# A nanobody on the helical face of an Arthrobacter HPr protein

The surface covered by this nanobody was formed mainly by two helical stretches of its target, an HPr family phosphocarrier protein from an unclassified Arthrobacter. One presented small hydrophobic side chains between arginines, and the other presented leucines and a methionine. All structures and binding outcomes here were computed, and none was backed by experiment.

Target sequence: MYTRKATVAASVGLHARPAAVFVRAVNQTGLPVTLTKDGTAIVDGRSLLEVMSADFRHGTVVEIAVGTCDADEKAIRKAVDHLADLLHTDLTDPS

Starting nanobody: QVQLVESGGGLVQAGGSLRLSCAASGRTSSIAAMGWFRQAPGKEREFVAVVLFDIPLTDYAHSVKGRFTISRDNAKNTVYLQMNSLKPEDTAVYYCAVLLDLSRYLEMDYWGQGTQVTVSS

Computed backbone of the complex, before any changes:
Amino acid sequence: MYTRKATVAASVGLHARPAAVFVRAVNQTGLPVTLTKDGTAIVDGRSLLEVMSADFRHGTVVEIAVGTCDADEKAIRKAVDHLADLLHTDLTDPS
Amino acid sequence: QVQLVESGGGLVQAGGSLRLSCAASGRTSSIAAMGWFRQAPGKEREFVAVVLFDIPLTDYAHSVKGRFTISRDNAKNTVYLQMNSLKPEDTAVYYCAVLLDLSRYLEMDYWGQGTQVTVSS
């Protein structure tokens, strides 16, 4: 199972507009992306409500994974790497 | 202040479809999201669907995901709820709502007066 850790760079954490930017990117992958911190409960990365409720603060190390699906390994690795790189930005990508 | 006008409710058989509309007017430039909630008799109002304005993103209650689709018409400050595969459990008054601040997600600031949806078996 491919996973990657990334540190939340956005100063407000995964809240408000930064959370929406990240969750939109997750949904664009079409994959069942999950997030965890410190091995705690798995958060559905496709749900804005769950992501904001989990309170991923600035500086939090988040583990990004993909739940059970039929996608090939290259697509999963590409998606996870992209999302990890995105967490290292301030998540202010305009729409 | 924002005024909301819902339409499109009615009576439909189970398995049928309805399309709800909500037009926003007034100070609409500050709207962060618009969405739909519903309230069945004797129950608390519950979230159904929301669409964000700045970041194109939709979110749904688990009970309607895959059956309902929220969409937005930027030109008219109007949102729609397409409701397919309706079930008797979907019977409720459906409320349009506006959110001004994403940091207060789903704590909606303005509400419409509601439109009745009744799904018969």
């Amino acid at each position: 199972m491919y996973t990657r850790k990334a540190t939340v760079a956005a100063s407000v954490g995964l809240h408000a507009r930064p959370a929406a930017v990240f969750v939109r990117a997750v949904n664009q992958t079409g994959l069942p992306v999950t997030l965890t911190k410190d091995g705690t409960a798995i958060v559905d990365g496709r749900s804005l409500l769950e992501v904001m409720s989990a309170d991923f603060r600035h500086g939090t190390v988040v583990e990004i994974a993909v739940g059970t699906c039929d996608a090939d390994e290259k697509a999963i690795r590409k998606a996870v790497d992209h999302l990890a790189d995105l967490l290292h930005t301030d998540l202010t990508d305009p729409s | 202040q924002v005024q909301l006008v819902e339409s499109g409710g009615g009576l439909v058989q189970a398995g049928g479809s309805l399309r709800l509309s909500c037009a926003a007017s007034g100070r609409t430039s500050s709207i962060a999201a618009m969405g739909w909630f519903r309230q069945a008799p004797g129950k608390e109002r519950e979230f159904v669907a929301v669409v964000l304005f700045d970041i194109p993103l939709t979110d749904y209650a688990h009970s309607v995901k895959g059956r309902f689709t929220i969409s937005r018409d930027n030109a008219k400050n109007t949102v729609y709820l397409q409701m397919n595969s309706l079930k008797p459990e979907d019977t409720a008054v459906y409320y349009c709502a506006v959110l001004l601040d994403l940091s207060r997600y789903l704590e909606m600031d303005y509400w419409g007066q509601g439109t009745q949806v009744t799904v018969s078996s």

Numbering runs sequentially along each chain and does not follow an antibody scheme. In the starting model, the binder's CDR2 loop lay across target R17, A20, V21, V23, R24 and L48, while CDR3 reached target A16, L48, L49 and M52. Each variant was built from, and compared with, the best design so far, called the incumbent.

## CDR2 near target R24 and L48

The first replacement was P56E, at a CDR2 proline that rested against target R24. With P56E, the predicted association of binder and target seemed to improve, and the variant became the incumbent. The glutamate only grazed R24, while binder D59 gained a contact with target L48. No salt bridge appeared, so the benefit may have come from general attraction to the arginine or from letting the loop settle without the proline.

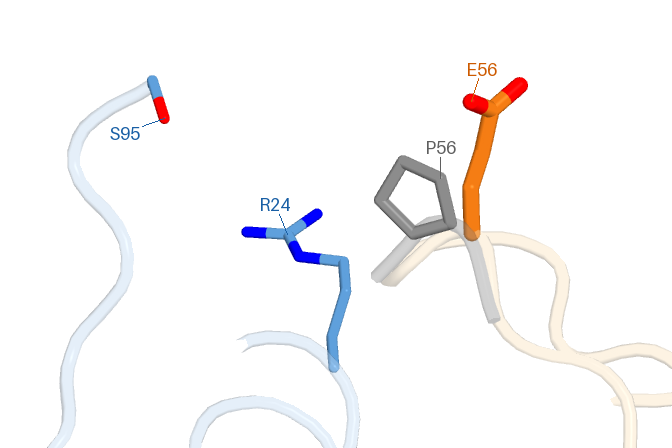
P56E beside target R24 and S95, with the old side chain in gray, the new one in orange and target residues in blue. Throughout, dashed lines are the polar contacts of just the one model drawn; only those that persist from model to model count as bonds in the text.

Binder D59, which now touched target L48 and hydrogen-bonded to the backbone of L49, was changed by D59R. Predicted affinity fell sharply. The variant could not be placed on the target with confidence. L48 and L49 lie at the start of a helix, where exposed backbone NH groups tend to welcome a negative charge, and a long, positive arginine was probably a poor match.

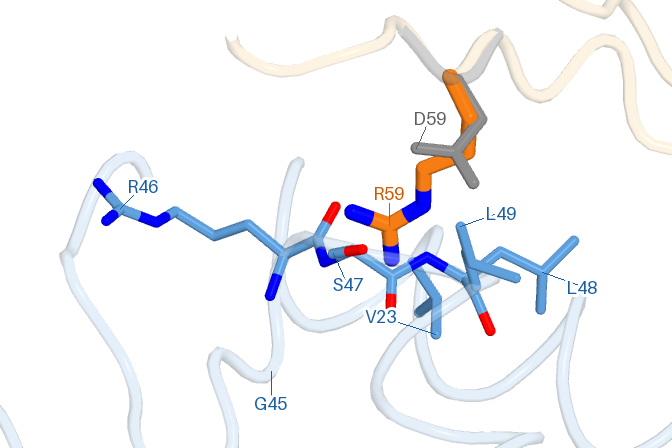
D59R laid onto the earlier design's pose, near target R46, S47, L48 and L49.

D59E replaced the same aspartate, with its L48 contact and L49 backbone bond, by the longer acid. The calculation flagged a possible affinity gain, and E59 joined E56 in the incumbent. The glutamate hydrogen-bonded to target S47 and to the backbone of both L48 and L49, and it lay against S47 and L48. The extra methylene presumably let the carboxylate reach a better position for capping the helix.

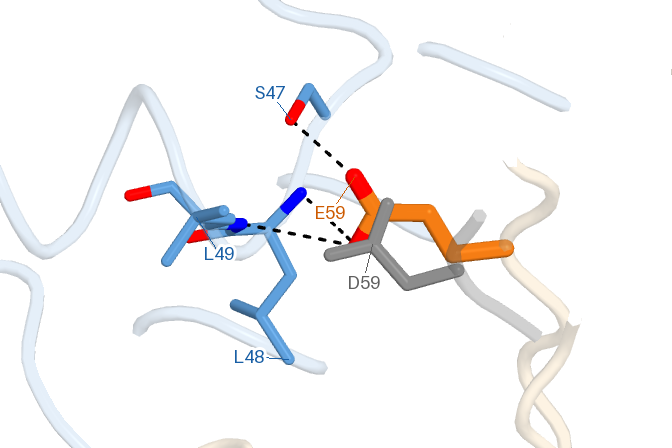
D59E with target S47, L48 and L49.

## The hydrophobic patch and its polar edge

L52F put an aromatic ring in place of a CDR2 leucine that leaned on target L48. Against the target, this variant was predicted to perform far worse than the incumbent. F52 touched L48 and L49, and binder F47 also reached L49, but the pose shifted. Binder I55 lost target R17 and V21, and binder L57 lost A20. The ring apparently made room for itself by prying CDR2 away from the other helix.

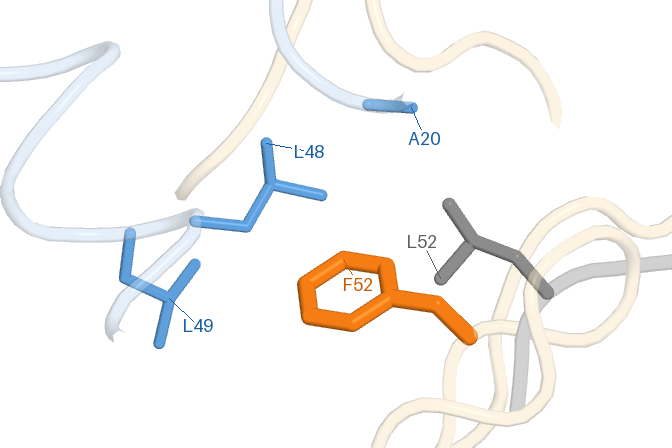
L52F with target A20, L48 and L49.

I55T shortened the CDR2 isoleucine that spanned target R17, A20, V21 and R24. In the models, it appeared to compromise binding severely. Threonine kept only the contact with A20. Although branched like isoleucine, it is smaller and more polar, and it probably could not cover V21 or the hydrocarbon stems of the arginines.

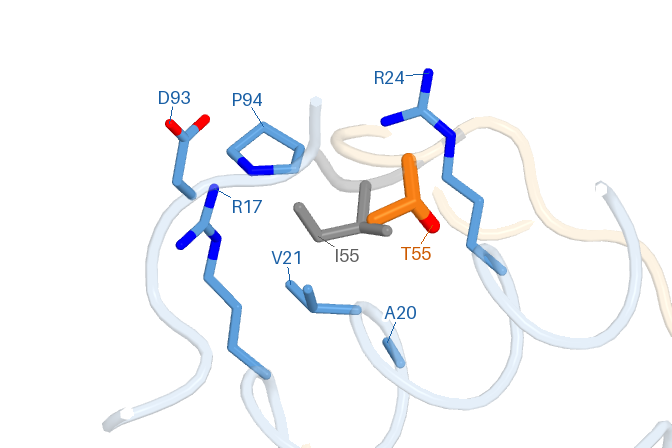
I55T with target R17, A20, V21 and R24.

E59I exchanged the binder glutamate bonded to target S47 and the L48 and L49 backbone for a hydrophobic residue. The computed binding verdict was much worsened, and no reliable arrangement of the complex emerged. An isoleucine side chain cannot accept hydrogen bonds. Together with the aspartate and arginine results, this suggested that the site valued an acceptor more than additional nonpolar surface.

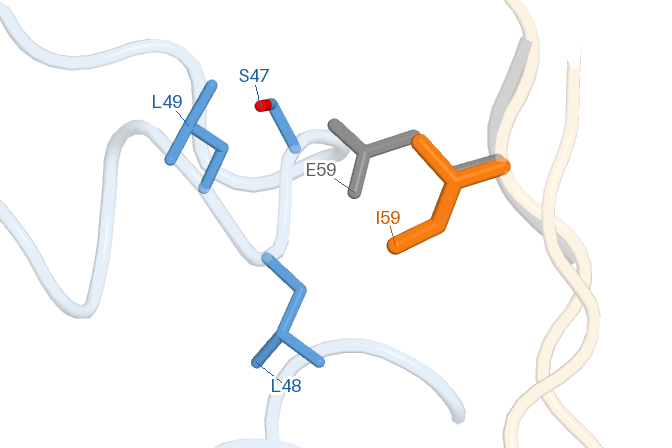
E59I laid onto the earlier design's pose, beside target S47, L48 and L49.

## CDR3 near target A16 and M52

Y105F removed the hydroxyl from the CDR3 tyrosine lying over target L48, L49 and M52. With this replacement, the modelled association seemed to deteriorate. Phenylalanine touched the same residues, and the tyrosine had shown no hydrogen bond to the target, so the contacts did not explain the loss.

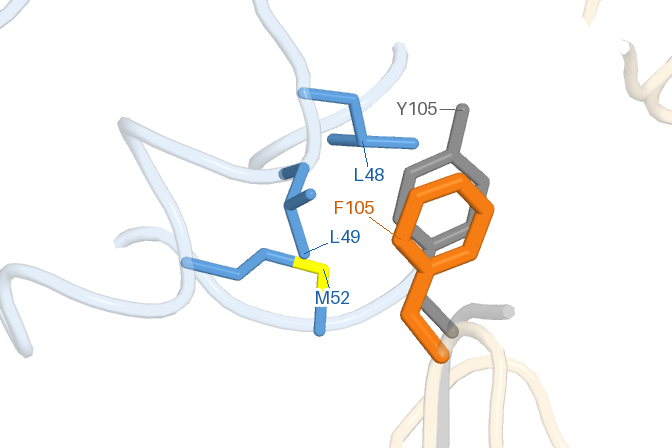
Y105F with target L48, L49 and M52.

S103G stripped the side chain from a CDR3 serine that only brushed target A16 and M52. Expected affinity fell steeply. G103 formed a backbone-to-backbone hydrogen bond with A16, binder R104 met target H15 through contact and a backbone hydrogen bond, and binder F47 reached L49. However, binder Y105 lost L48, L49 and M52. The flexible glycine likely let the loop rearrange, and the new bonds did not seem to repay the lost hydrophobic cover.

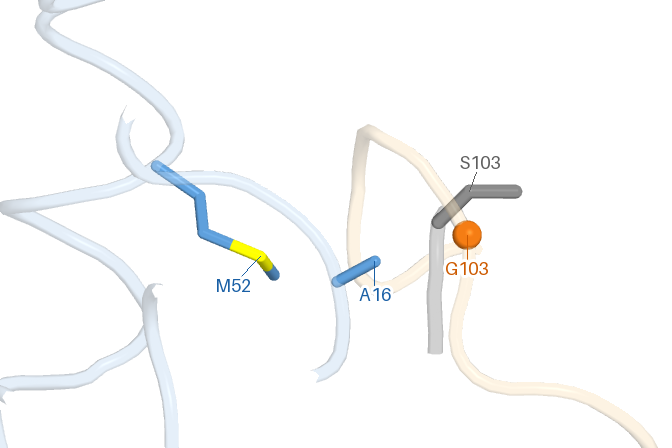
S103G with target A16 and M52.

## CDR2 across the two helices

L52Y placed a tyrosine where the binder's leucine met target L48. The prediction flagged a possible large loss of affinity, and the variant had no dependable docking position. As with phenylalanine, the simplest reading was that an aromatic ring was too bulky here, and the hydroxyl added a polar group to accommodate.

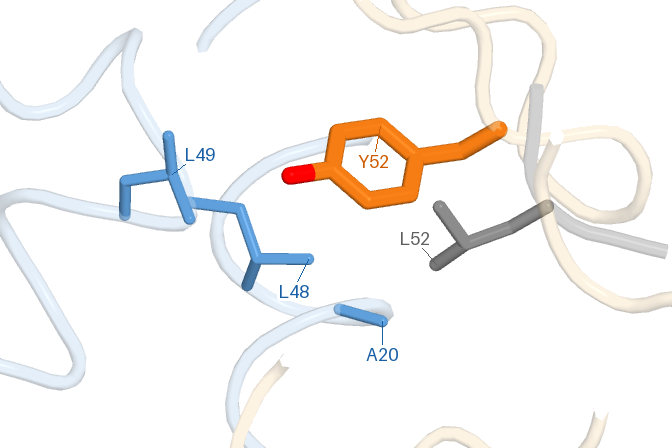
L52Y with target A20, L48 and L49.

L57Q altered the CDR2 leucine that, in the incumbent, bridged target A20, V23 and R24 on one helix and L48 on the other. This variant was predicted to perform far worse than the incumbent. Its placement on the target was uncertain. Glutamine is similar in size to leucine, but its amide would probably have been buried among nonpolar groups without good hydrogen-bond partners.

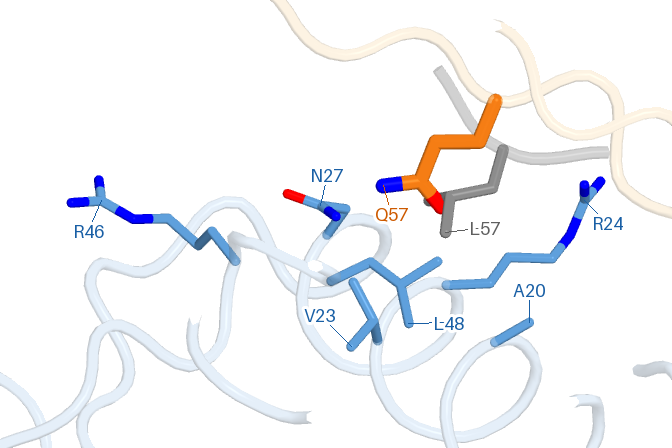
L57Q with target A20, V23, R24 and L48.

D54R reversed the charge of the CDR2 aspartate that formed a salt bridge with target R17. By the calculation, it appeared to compromise binding heavily. No trustworthy complex was obtained. The replacement would have removed the bridge and set two positive side chains near each other, a plausible cause of the decline.

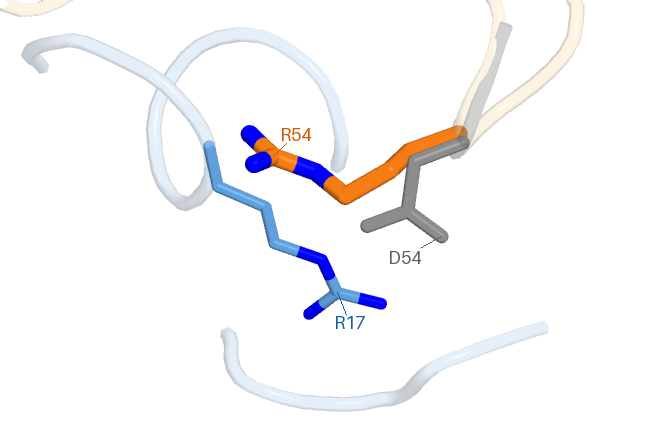
D54R laid onto the earlier design's pose, beside target R17.

I55D introduced an acid where the binder's isoleucine covered target R17, A20, V21 and R24. The predicted verdict on binding was greatly worsened, and the model settled on no convincing orientation. The flanking arginines might have seemed inviting to an aspartate, but the surface between them consisted of alanine and valine. As threonine had suggested, a short polar residue seemed unable to cover it.

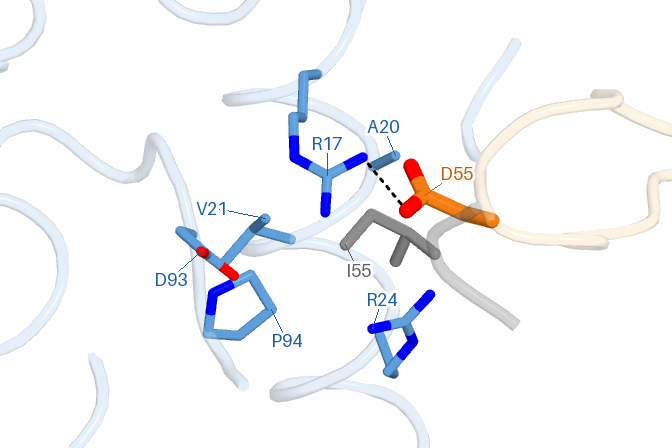
I55D with target R17, A20, V21 and R24.

D54V substituted a small neutral side chain for the binder aspartate paired with target R17. With D54V, the computed association seemed to deteriorate markedly. Valine made only a glancing contact with R17. Since neutral and positive replacements both fared badly, the salt bridge itself probably mattered, beyond simply avoiding repulsion.

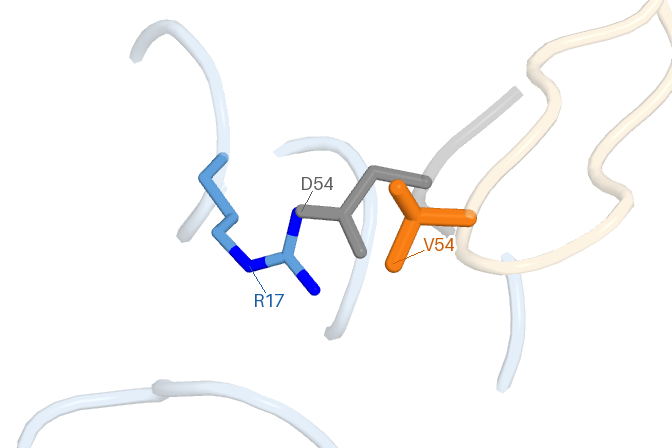
D54V beside target R17.

## CDR3 over target L48, L49 and M52

Y105Q replaced the binder's aromatic ring over target L48, L49 and M52 with a polar amide. Predicted affinity dropped a long way. Glutamine lost both leucines and scarcely reached M52, although binder F47 and E59 gained contacts with L49. The patch evidently needed a broader nonpolar surface than glutamine offered.

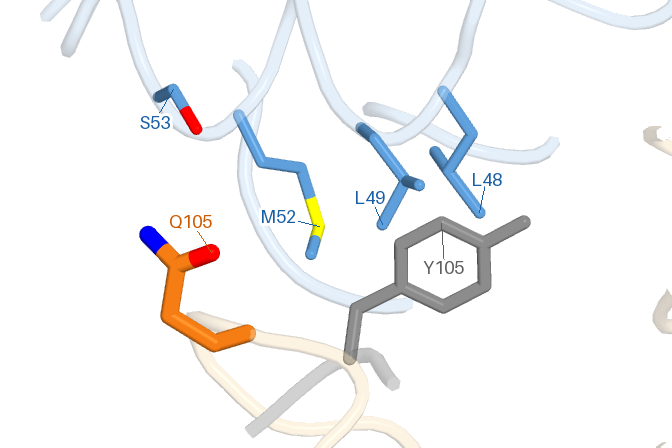
Y105Q with target L48, L49, M52 and S53.

Y105M placed a flexible hydrophobic chain at the same site, where tyrosine covered L48, L49 and M52. The models flagged a possible affinity loss, though a smaller one than for glutamine. Methionine retained those partners, and binder F47 and E59 again gained contacts with L49. Across this position, hydrophobic bulk seemed to preserve much of the interaction, but the contacts left tyrosine's advantage over phenylalanine and methionine unexplained.

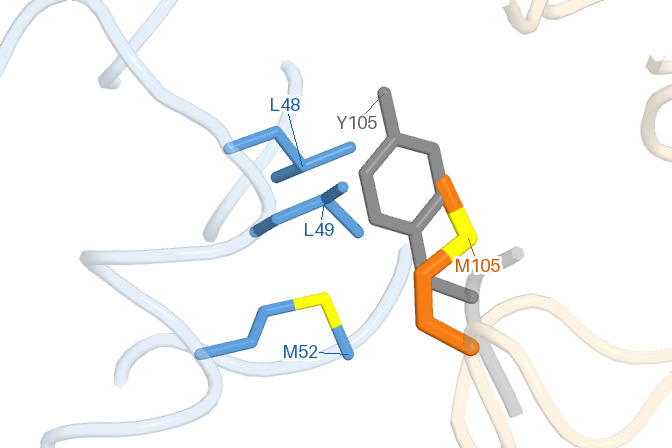
Y105M with target L48, L49 and M52.

## The target helix around A20

I55Y enlarged the binder residue lying against target R17, A20, V21 and R24. The variant was expected to perform far worse than the incumbent. Tyrosine hydrogen-bonded to R17 and still touched R17, A20 and R24, but it lost V21. Neither threonine, aspartate nor tyrosine had shown a V21 contact, which suggested that isoleucine's nonpolar fit was worth more than an added hydrogen bond.

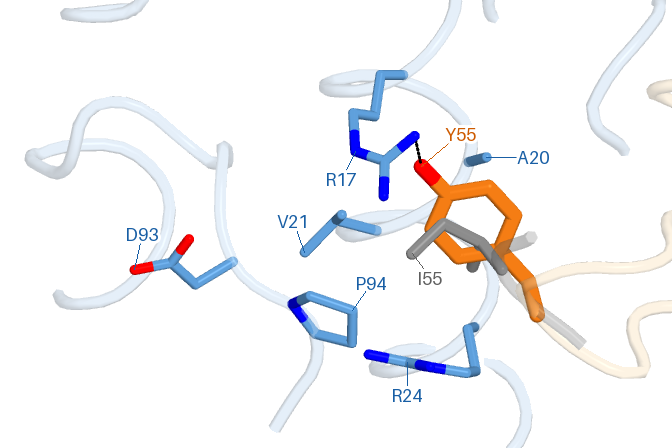
I55Y with target R17, A20, V21 and R24.

L57I moved the branch point of the binder side chain that touched target A20, V23, R24 and L48. In the prediction, it appeared to compromise binding, though less than glutamine had. Isoleucine kept the same partners, so the contacts alone gave no explanation. Branching closer to the backbone may have fitted the space between the helices less comfortably.

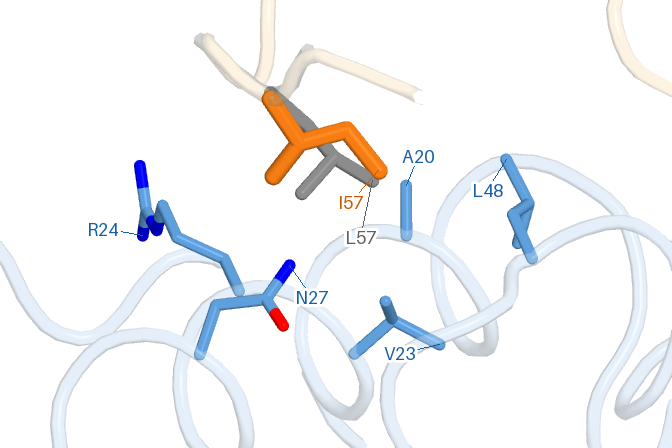
L57I with target A20, V23, R24 and L48.

L57G removed that leucine side chain altogether from between target A20, V23, R24 and L48. The modelled binding verdict was severely worsened, and the binder's position could not be established. Glycine would have left a gap and loosened the loop. With the glutamine and isoleucine results, this pointed to a need for nonpolar volume of a particular shape.

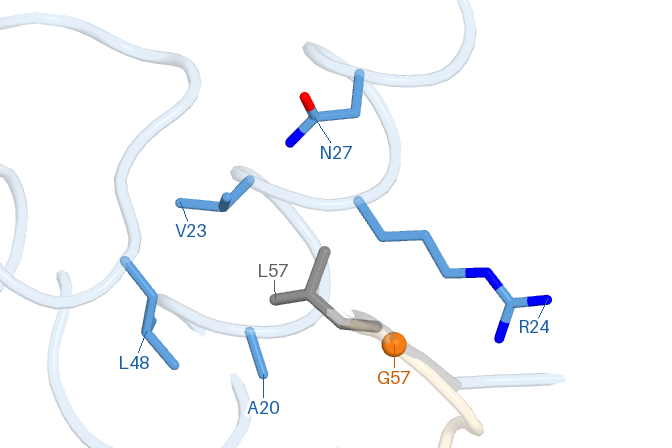
L57G with target A20, V23, R24 and L48.

## The whole interface

The best design overall carried P56E and D59E. It was predicted to bind far better than the starting nanobody, with moderate confidence in its modelled interface. In that model, binder L102 lay against target A16, and binder L106 joined Y105 at target L49.

Final nanobody: QVQLVESGGGLVQAGGSLRLSCAASGRTSSIAAMGWFRQAPGKEREFVAVVLFDIELTEYAHSVKGRFTISRDNAKNTVYLQMNSLKPEDTAVYYCAVLLDLSRYLEMDYWGQGTQVTVSS

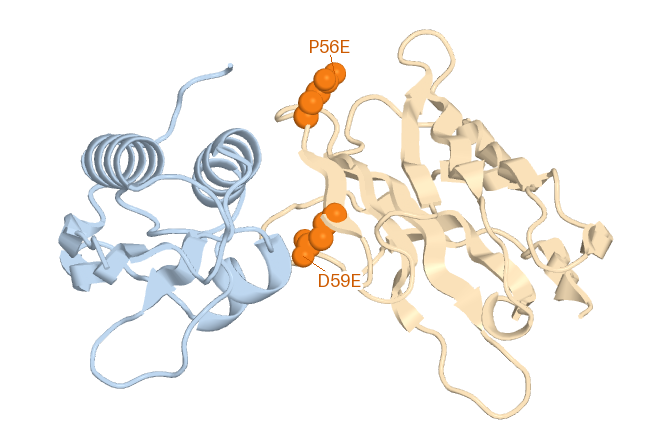
The final complex, with the target in pale blue, the binder in pale orange and the side chains that differ from the start as orange spheres.

The predictions favored a closely fitted hydrophobic center with acids at its edges. In the binder, that meant leucine at 52 against target L48, isoleucine at 55 over A20 and V21 between the arginines, leucine at 57 bridging the helices, and tyrosine at 105 over L48, L49 and M52. At the edges, they favored aspartate at 54 for target R17 and glutamate at 59 for S47 and the adjoining helix backbone. Glutamate was also preferred to proline at 56, despite little direct contact.

The predictions argued against aromatic rings at binder 52, tyrosine at 55, small or polar residues at 55 and 57, glutamine at 105, loss of the acid at 54 or 59, and glycine at 103. Even conservative hydrophobic replacements at 57 and 105 carried a computed cost, and new contacts did not pay when they came at the expense of the existing hydrophobic fit.